# Replacements in an antibody Fv against a Lactococcus helix-turn-helix transcriptional regulator

Target, the Lactococcus helix-turn-helix transcriptional regulator: MLETHKSRKVNTTYSGMWNKIEKIMQEKNISTYRLSKMTGISKQYFSQMKLKQTENPSFETVCKIADALDVDINVFREK

Starting Fv, numbered sequentially along each chain: VH: EVQLVESGGGLVQPGGSLRLSCAASGFTFSDNNMHWVRQATGKGLEWVSGINKFGLINYPDSVKGRFTISRENAKNSLYLQMNSLRAGDTAVYYCARFVTYYGRYPYGMDVWGQGTTVTVSS VL: DIQMTQSPSTLSASVGDRVTITCRASQSVYNSLAWYQQKPGKAPKLLIYKADNLYSGVPSRFSGSGSGTEFTLTISSLQPDDFATYYCKQDYLIQTFGQGTKVEIK

Folding the sequences together gives this model.
């Protein structure tokens, strides 16, 4: 049986998640505006995440961000 | 059946231009990230360009400014416009699908074309 | 860019041998590493994704391990079909391949 437990790998804390997002954005030269357009997530939400004023994002929100940035969602799980 | 078929390779002089095409079938093209990977005879694989499903594009420094990747989702087609070609661009060019997360287990290039050969000769 | 260094470059082995190939990244790529097999004149074939997940249809003698900067591909008992060149590739950032490891008949 092939592995089907992809969803369980997202269930972590997202402390410092904006720092990881920002690093990837800088390396890939992606603006917050473009990330917002690609994901459908408001720029205000990203600002709140930067200021640590949001709760942990939903699994679907993390997936949208990971897809737009072309990274595996597990890059957000470290520590 | 999932297939990728490259075309447009050939012989070209240094400084010349060539446009590669990749025709996709058997999957929803617009939902997938697409890449070009090349390999010179007897050498390793080198990633050349990628375009994700949102149109985000990336290049390595070796081709940046000379190569342009594009896609036409309505035609299930991926393209690579190659300008200012050099002898070092001589290679087989592969088109590949990159499957990402969201209900899928392979996170990598799971389907490749047969390749098309580009020869840049002085 | 993240550089990927494979070792060894060439490996001579006999059928039945346990084969280990190592891949080292110049910075952490987390688990964003895949292994590919390529035979002469053919396109590469995905073996392992996300460091340790076996791609569909790949024989169970293949396995991957590691995270961060060091990764290993293991073939538990080498078969005649396994003589090929193996590449690691990171896809954390701009994708990069290792130089390849050719597995040859001893």
């Amino acid at each position: 049986m092939l592995e089907t437990h992809k969803s369980r790998k997202v269930n972590t804390t997202y402390s410092g998640m904006w720092n990881k997002i920002e690093k990837i954005m800088q390396e890939k030269n992606i603006s917050t505006y473009r990330l917002s357009k690609m994901t459908g997530i408001s720029k205000q939400y990203f600002s709140q995440m930067k200021l640590k004023q949001t709760e942990n994002p939903s699994f679907e929100t993390v997936c949208k961000i990971a897809d737009a940035l072309d990274v595996d969602i597990n890059v957000f799980r470290e520590k | 059946e999932v297939q990728l078929v490259e075309s447009g390779g050939g012989l070209v002089q240094p400084g010349g231009s060539l446009r590669l095409s990749c025709a996709a079938s058997g999957f929803t093209f617009s939902d997938n990230n697409m890449h070009w990977v090349r390999q010179a005879t007897g050498k390793g694989l080198e990633w050349v360009s990628g375009i994700n499903k949102f149109g985000l594009i990336n290049y390595p420094d070796s081709v940046k400014g000379r190569f342009t990747i594009s896609r036409e989702n309505a035609k299930n087609s991926l393209y690579l416009q190659m300008n200012s070609l050099r002898a070092g661009d001589t290679a087989v060019y592969y088109c590949a699908r990159f499957v990402t997360y969201y209900g899928r287990y392979p996170y990598g290039m799971d389907v490749w074309g047969q390749g098309t050969t580009v020869t840049v000769s002085s | 860019d993240i550089q990927m260094t494979q070792s060894p470059s060439t490996l001579s082995a006999s059928v039945g041998d346990r084969v280990t190939i190592t891949c080292r990244a110049s910075q952490s790529v987390y688990n964003s590493l895949a292994w590919y097999q390529q035979k002469p004149g053919k396109a590469p074939k995905l073996l392992i994704y996300k460091a340790d997940n076996l791609y569909s249809g790949v024989p169970s003698r293949f396995s991957g391990s590691g995270s961060g900067t060091e990764f290993t591909l293991t073939i538990s008992s080498l078969q005649p079909d396994d003589f090929a060149t193996y590449y690691c590739k990171q896809d954390y950032l701009i994708q990069t391949f290792g130089q390849g490891t050719k597995v040859e008949i001893k």

All structures and binding effects were computational predictions, and nothing was measured experimentally.

## VH leucine 56 to lysine

The model indicated essentially unaltered binding for this replacement, and the starting design remained the template. Leu56 had packed against target Ile30, whereas lysine found no stable partner. The pose shifted, and new packing of VL Tyr92 on target Glu27 and Lys28 may have offset the contacts lost by VH Asn52.

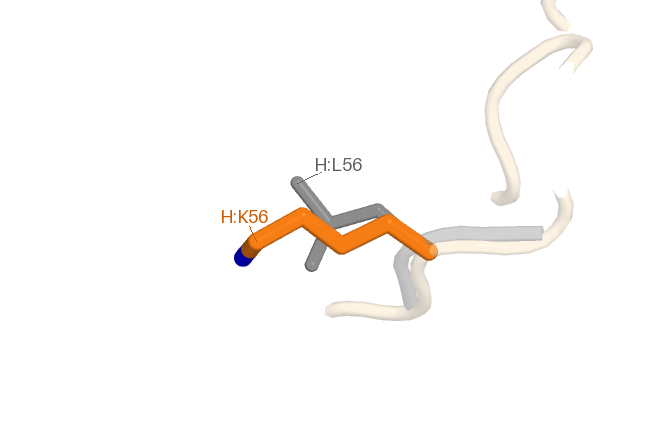
VH leucine 56 (gray, overlaid on the new pose) to lysine (orange), with no target residues (blue in other close-ups) near enough to draw. The close-ups each come from a single predicted structure, whose polar contacts are dashed; the discussion ignores those that don't recur across predictions.

## VH tyrosine 107 to alanine

Swapping in alanine gave a much stronger predicted binder, which became the template. Tyr107 had packed against target Val71 and Asp72 and hydrogen-bonded to their backbone. Alanine made no lasting contact, but the Fv repositioned, bringing VH Asn58, Arg104 and Tyr105 against target Lys28, Cys63 and Ile73, respectively. The bulky ring may have obstructed this arrangement.

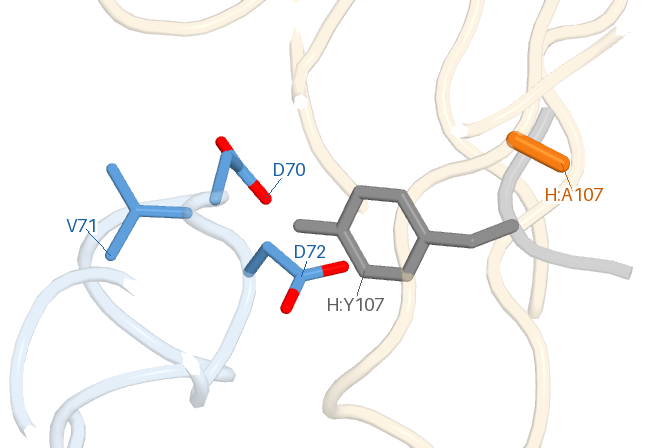
VH tyrosine 107 to alanine, with target Asp70, Val71 and Asp72.

## VH phenylalanine 54 to tyrosine

Per the model, binding moved upward, and this mutant became the template. Tyrosine kept phenylalanine's packing on target Met38, Asp67 and Ala68 and its backbone hydrogen bond to Arg34. It added a hydrogen bond to Asp67, presumably through its hydroxyl, a good partner for a carboxylate.

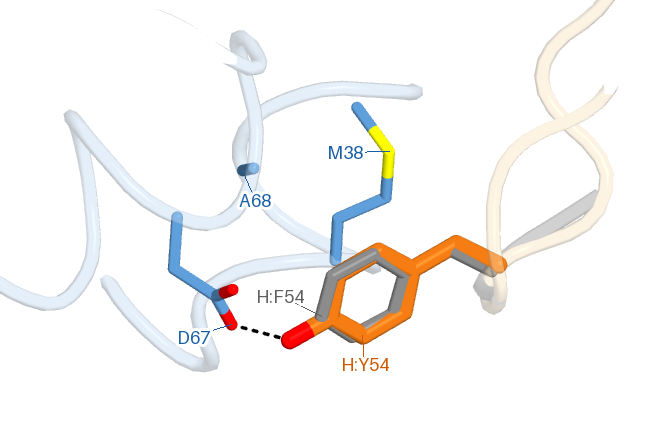
VH phenylalanine 54 to tyrosine, with target Met38, Asp67 and Ala68.

## VH tyrosine 105 to lysine

The model returned severely impaired binding. Tyr105 had rested on target Ile73, a hydrophobic partner probably ill suited to flexible, charged lysine, which held no contact. The pose shifted, breaking hydrogen bonds from VH Asn52 and Tyr54 to target Asp70 and Arg34, respectively.

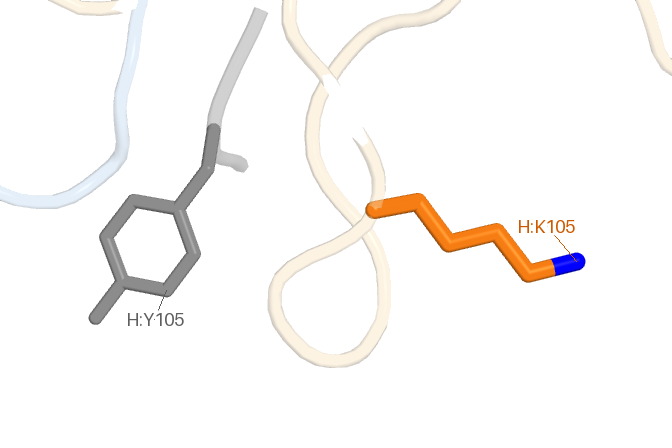
VH tyrosine 105 to lysine, with the old binder overlaid on the new pose.

## VH tyrosine 54 to glutamate

Introducing glutamate left a far weaker predicted binder, and no reliable pose emerged. The replacement removed the ring that had covered target Met38 and Ala68, and probably placed a repelling negative charge beside Asp67.

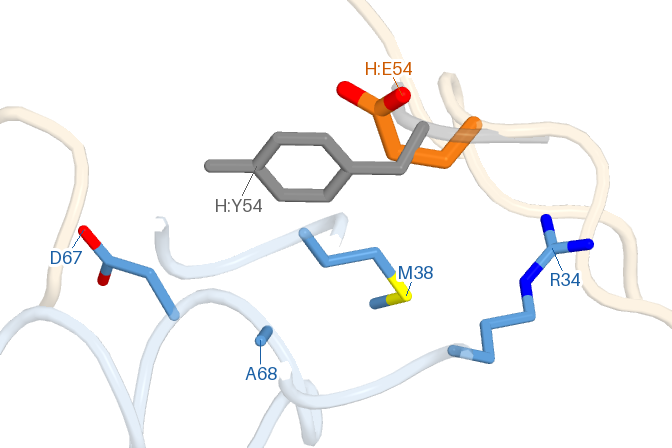
VH tyrosine 54 to glutamate, with target Arg34, Met38, Asp67 and Ala68.

## VH tyrosine 105 to phenylalanine

Computed binding fell relative to the template. The ring now packed on target Phe59 instead of Ile73. Neighboring VH Arg104 gained a salt bridge to target Glu60 but lost its hold on Phe59 and Ile73. Tyrosine's hydroxyl may have helped position the loop, although it had shown no hydrogen bond to the target.

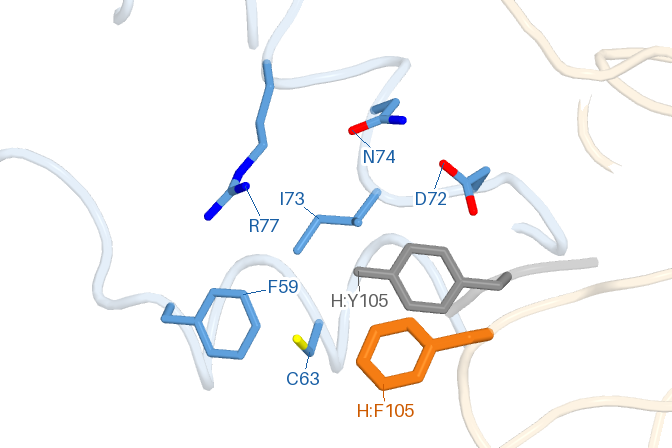
VH tyrosine 105 to phenylalanine, with target residues including Phe59 and Ile73.

## VH asparagine 33 to arginine

The model indicated greatly impaired binding. Arginine exchanged asparagine's hydrogen bond to target Asp70 for packing and a salt bridge there. However, VH Asn58, VL Gln27 and VL Leu93 lost contacts with target Lys28, Lys23 and Ile24, respectively. The longer side chain may have disturbed the wider fit despite its complementary charge.

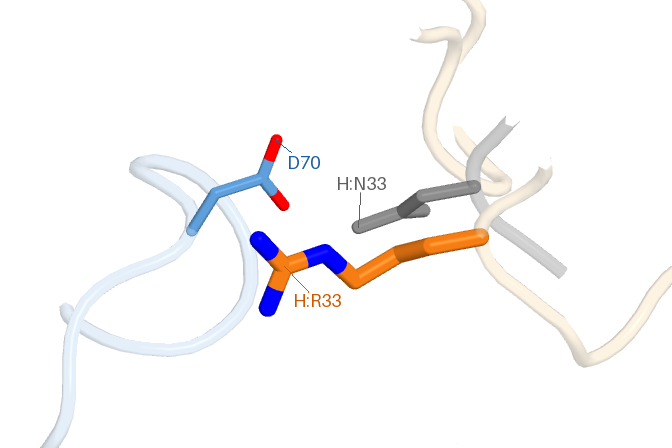
VH asparagine 33 to arginine, with target Asp70.

## VL tyrosine 30 to asparagine

With asparagine swapped in, the Fv was a much weaker predicted binder and could not be placed with confidence. Tyr30 had packed on target Val75, and the small polar amide probably could not supply comparable nonpolar surface.

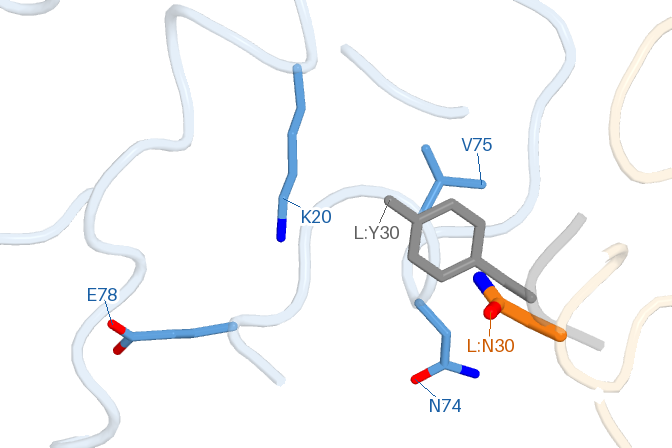
VL tyrosine 30 to asparagine, with target Lys20, Asn74, Val75 and Glu78.

## VH arginine 104 to serine

Per the model, binding moved downward. Arg104 had lain against target Phe59, Cys63 and Ile73, with a main-chain hydrogen bond to Ile73, while serine only grazed Asp72. Arginine's value here seemed to lie in its long packing surface more than its charge.

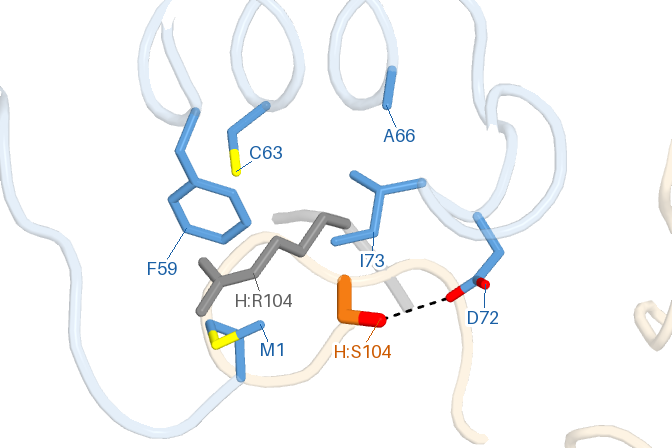
VH arginine 104 to serine, with target residues including Phe59, Cys63, Asp72 and Ile73.

## VH leucine 56 to tryptophan

The model output was sharply impaired binding. Tryptophan packed on target Arg34 and Met38 in place of leucine's partner, Ile30. The pose shifted, separating VH Asn52 from target Asp70 and breaking the backbone bond from VH Tyr54 to target Arg34. The indole was probably too large for this site.

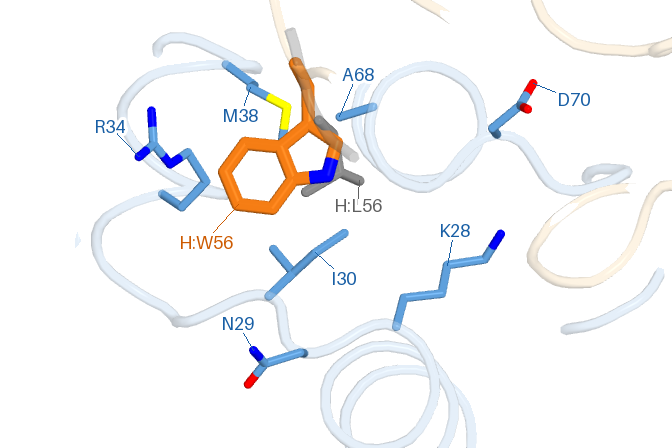
VH leucine 56 to tryptophan, with target residues including Ile30, Arg34 and Met38.

## VL tyrosine 92 to valine

Swapping in valine produced a far weaker predicted binder. Tyrosine's packing on target Ile24 and Val75 gave way to a main-chain hydrogen bond with Asp72. In the altered pose, VH Asn33 and Asn52 no longer hydrogen-bonded to target Asp70, suggesting that the ring had helped orient the whole Fv.

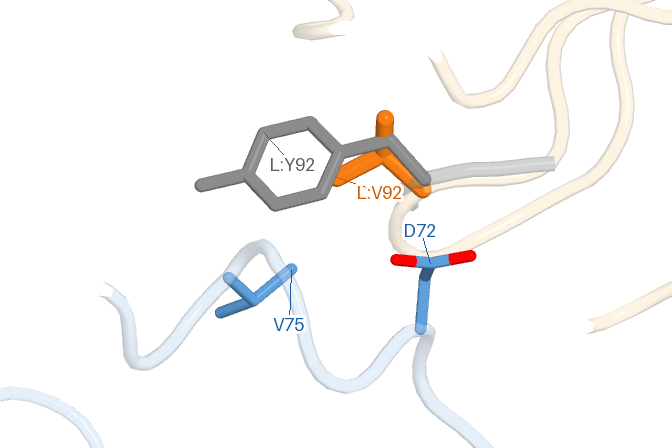
VL tyrosine 92 to valine, with target Asp72 and Val75 and the old binder overlaid on the new pose.

## VH leucine 56 to histidine

Modelled binding rose, and this mutant became the template. Histidine preserved the packing on target Ile30 and added a hydrogen bond to the Lys28 backbone. VL Tyr92 also gained contacts with target Lys28 and Val71. The compact polar ring apparently combined packing and hydrogen bonding without tryptophan's bulk.

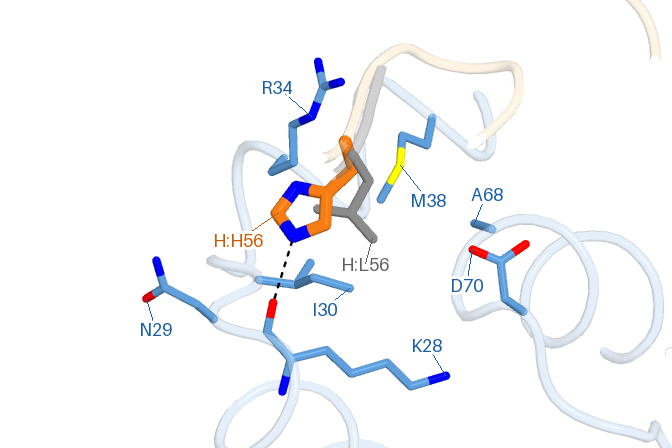
VH leucine 56 to histidine, with target residues including Lys28 and Ile30.

## VL isoleucine 94 to tyrosine

The model indicated strongly impaired binding. Isoleucine had only brushed target Glu27, and tyrosine only brushed Glu27 and Lys28, so direct contacts explained little. The cost may have been indirect, since VH Asn58 released target Lys28 and VL Gln27 lost its hydrogen bond to target Lys23.

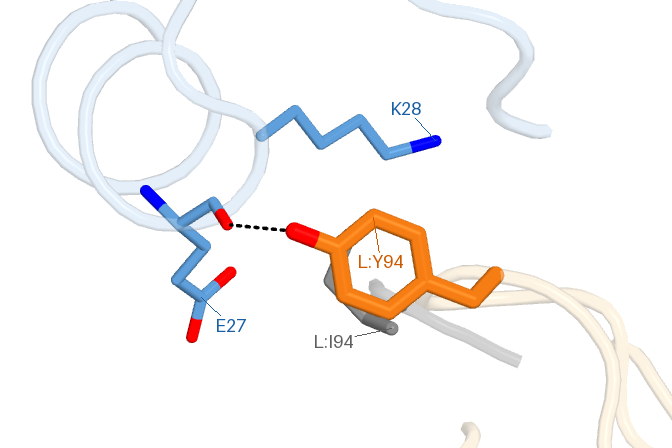
VL isoleucine 94 to tyrosine, with target Glu27 and Lys28.

## VL aspartate 91 to tyrosine

Introducing tyrosine left a roughly equally good predicted binder, and the template was retained. Both side chains made only marginal contact with target Asp70, which may explain the tolerance. New packing of VH Tyr105 on target Asp72 brought no evident benefit.

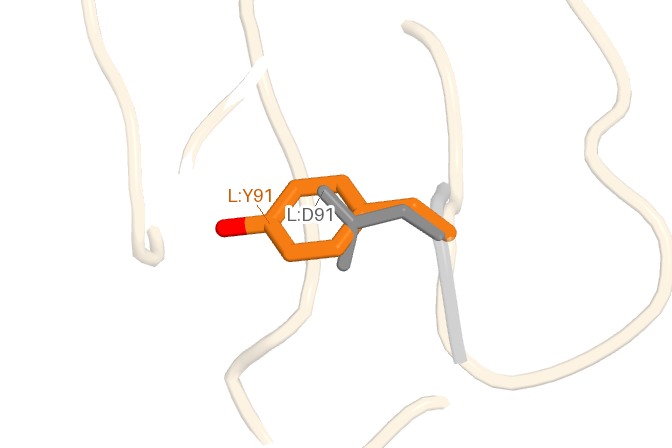
VL aspartate 91 to tyrosine, with no target residue near enough to draw.

## VL tyrosine 92 to leucine

Per the model, binding moved steeply downward. Leucine still reached target Val75 and gained contacts with Asp72 and Asn74, but gave up tyrosine's contacts with Ile24, Lys28 and Val71. As with valine, the pose shifted and VH Asn33 and Asn52 lost their hydrogen bonds to target Asp70. Hydrophobicity alone appeared insufficient.

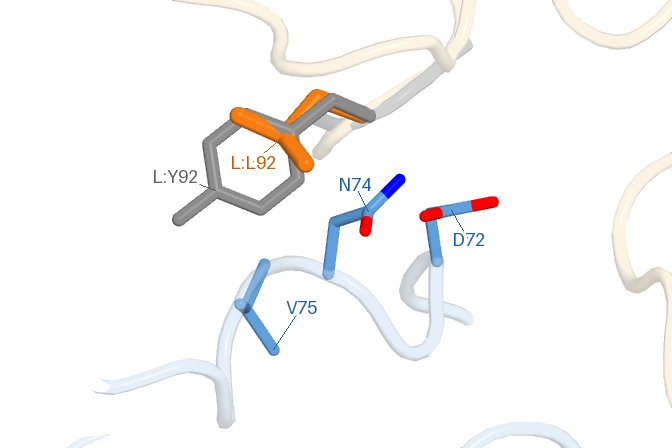
VL tyrosine 92 to leucine, with target Asp72, Asn74 and Val75 and the old binder overlaid on the new pose.

## VH tyrosine 54 to valine

The model returned greatly impaired binding, with no trustworthy pose. Valine was probably too short to span target Met38, Asp67 and Ala68, and had no hydroxyl for Asp67. Together with the glutamate mutant, this suggested a need for an aromatic ring.

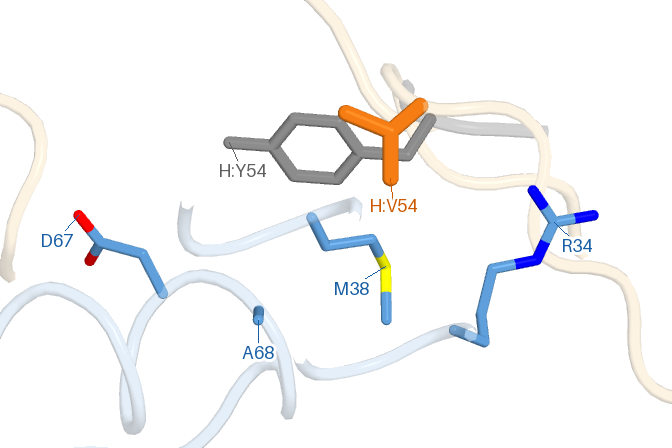
VH tyrosine 54 to valine, with target Arg34, Met38, Asp67 and Ala68.

## Final design and target preferences

The best design carried VH tyrosine 107 to alanine, phenylalanine 54 to tyrosine and leucine 56 to histidine. Its interface was modelled with confidence, and its predicted binding far exceeded that of the starting Fv.

Final sequence: VH: EVQLVESGGGLVQPGGSLRLSCAASGFTFSDNNMHWVRQATGKGLEWVSGINKYGHINYPDSVKGRFTISRENAKNSLYLQMNSLRAGDTAVYYCARFVTYYGRYPAGMDVWGQGTTVTVSS VL: DIQMTQSPSTLSASVGDRVTITCRASQSVYNSLAWYQQKPGKAPKLLIYKADNLYSGVPSRFSGSGSGTEFTLTISSLQPDDFATYYCKQDYLIQTFGQGTKVEIK

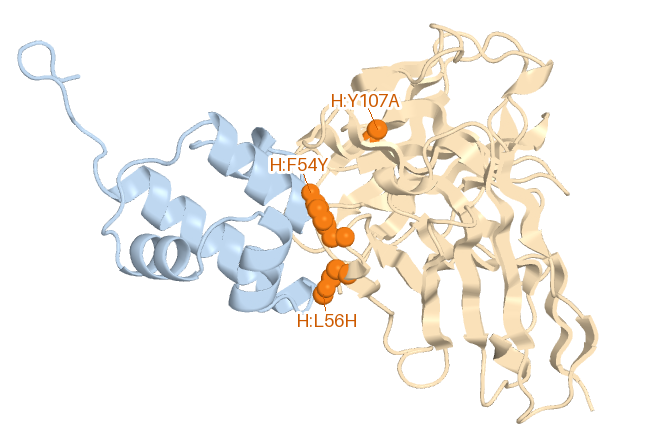
The final complex, with the target pale blue, the binder pale orange and side chains differing from the start as orange spheres.

The predictions favored tyrosines on the target's nonpolar patches: VH Tyr54 on Met38 and Ala68 with a hydrogen bond to Asp67, VH Tyr105 on Ile73, VL Tyr30 on Val75, and VL Tyr92 across Ile24, Val71 and Val75. They also favored long VH Arg104 along target Phe59, Cys63 and Ile73, compact VH His56 beside target Lys28 and Ile30, and small, neutral VH Asn33 at target Asp70. The bond from VH Asn52 to target Asp70 and the salt bridges from VH Lys53 and VL Lys50 to target Asp67 and Asp72, respectively, were not tested directly.

The predictions disfavored replacing those tyrosines with smaller or charged residues, shortening VH Arg104, and placing bulky side chains at VH 33, 56 or 107 or VL 94. A new local contact, even a salt bridge, did not ensure better predicted binding when the surrounding interface was disturbed.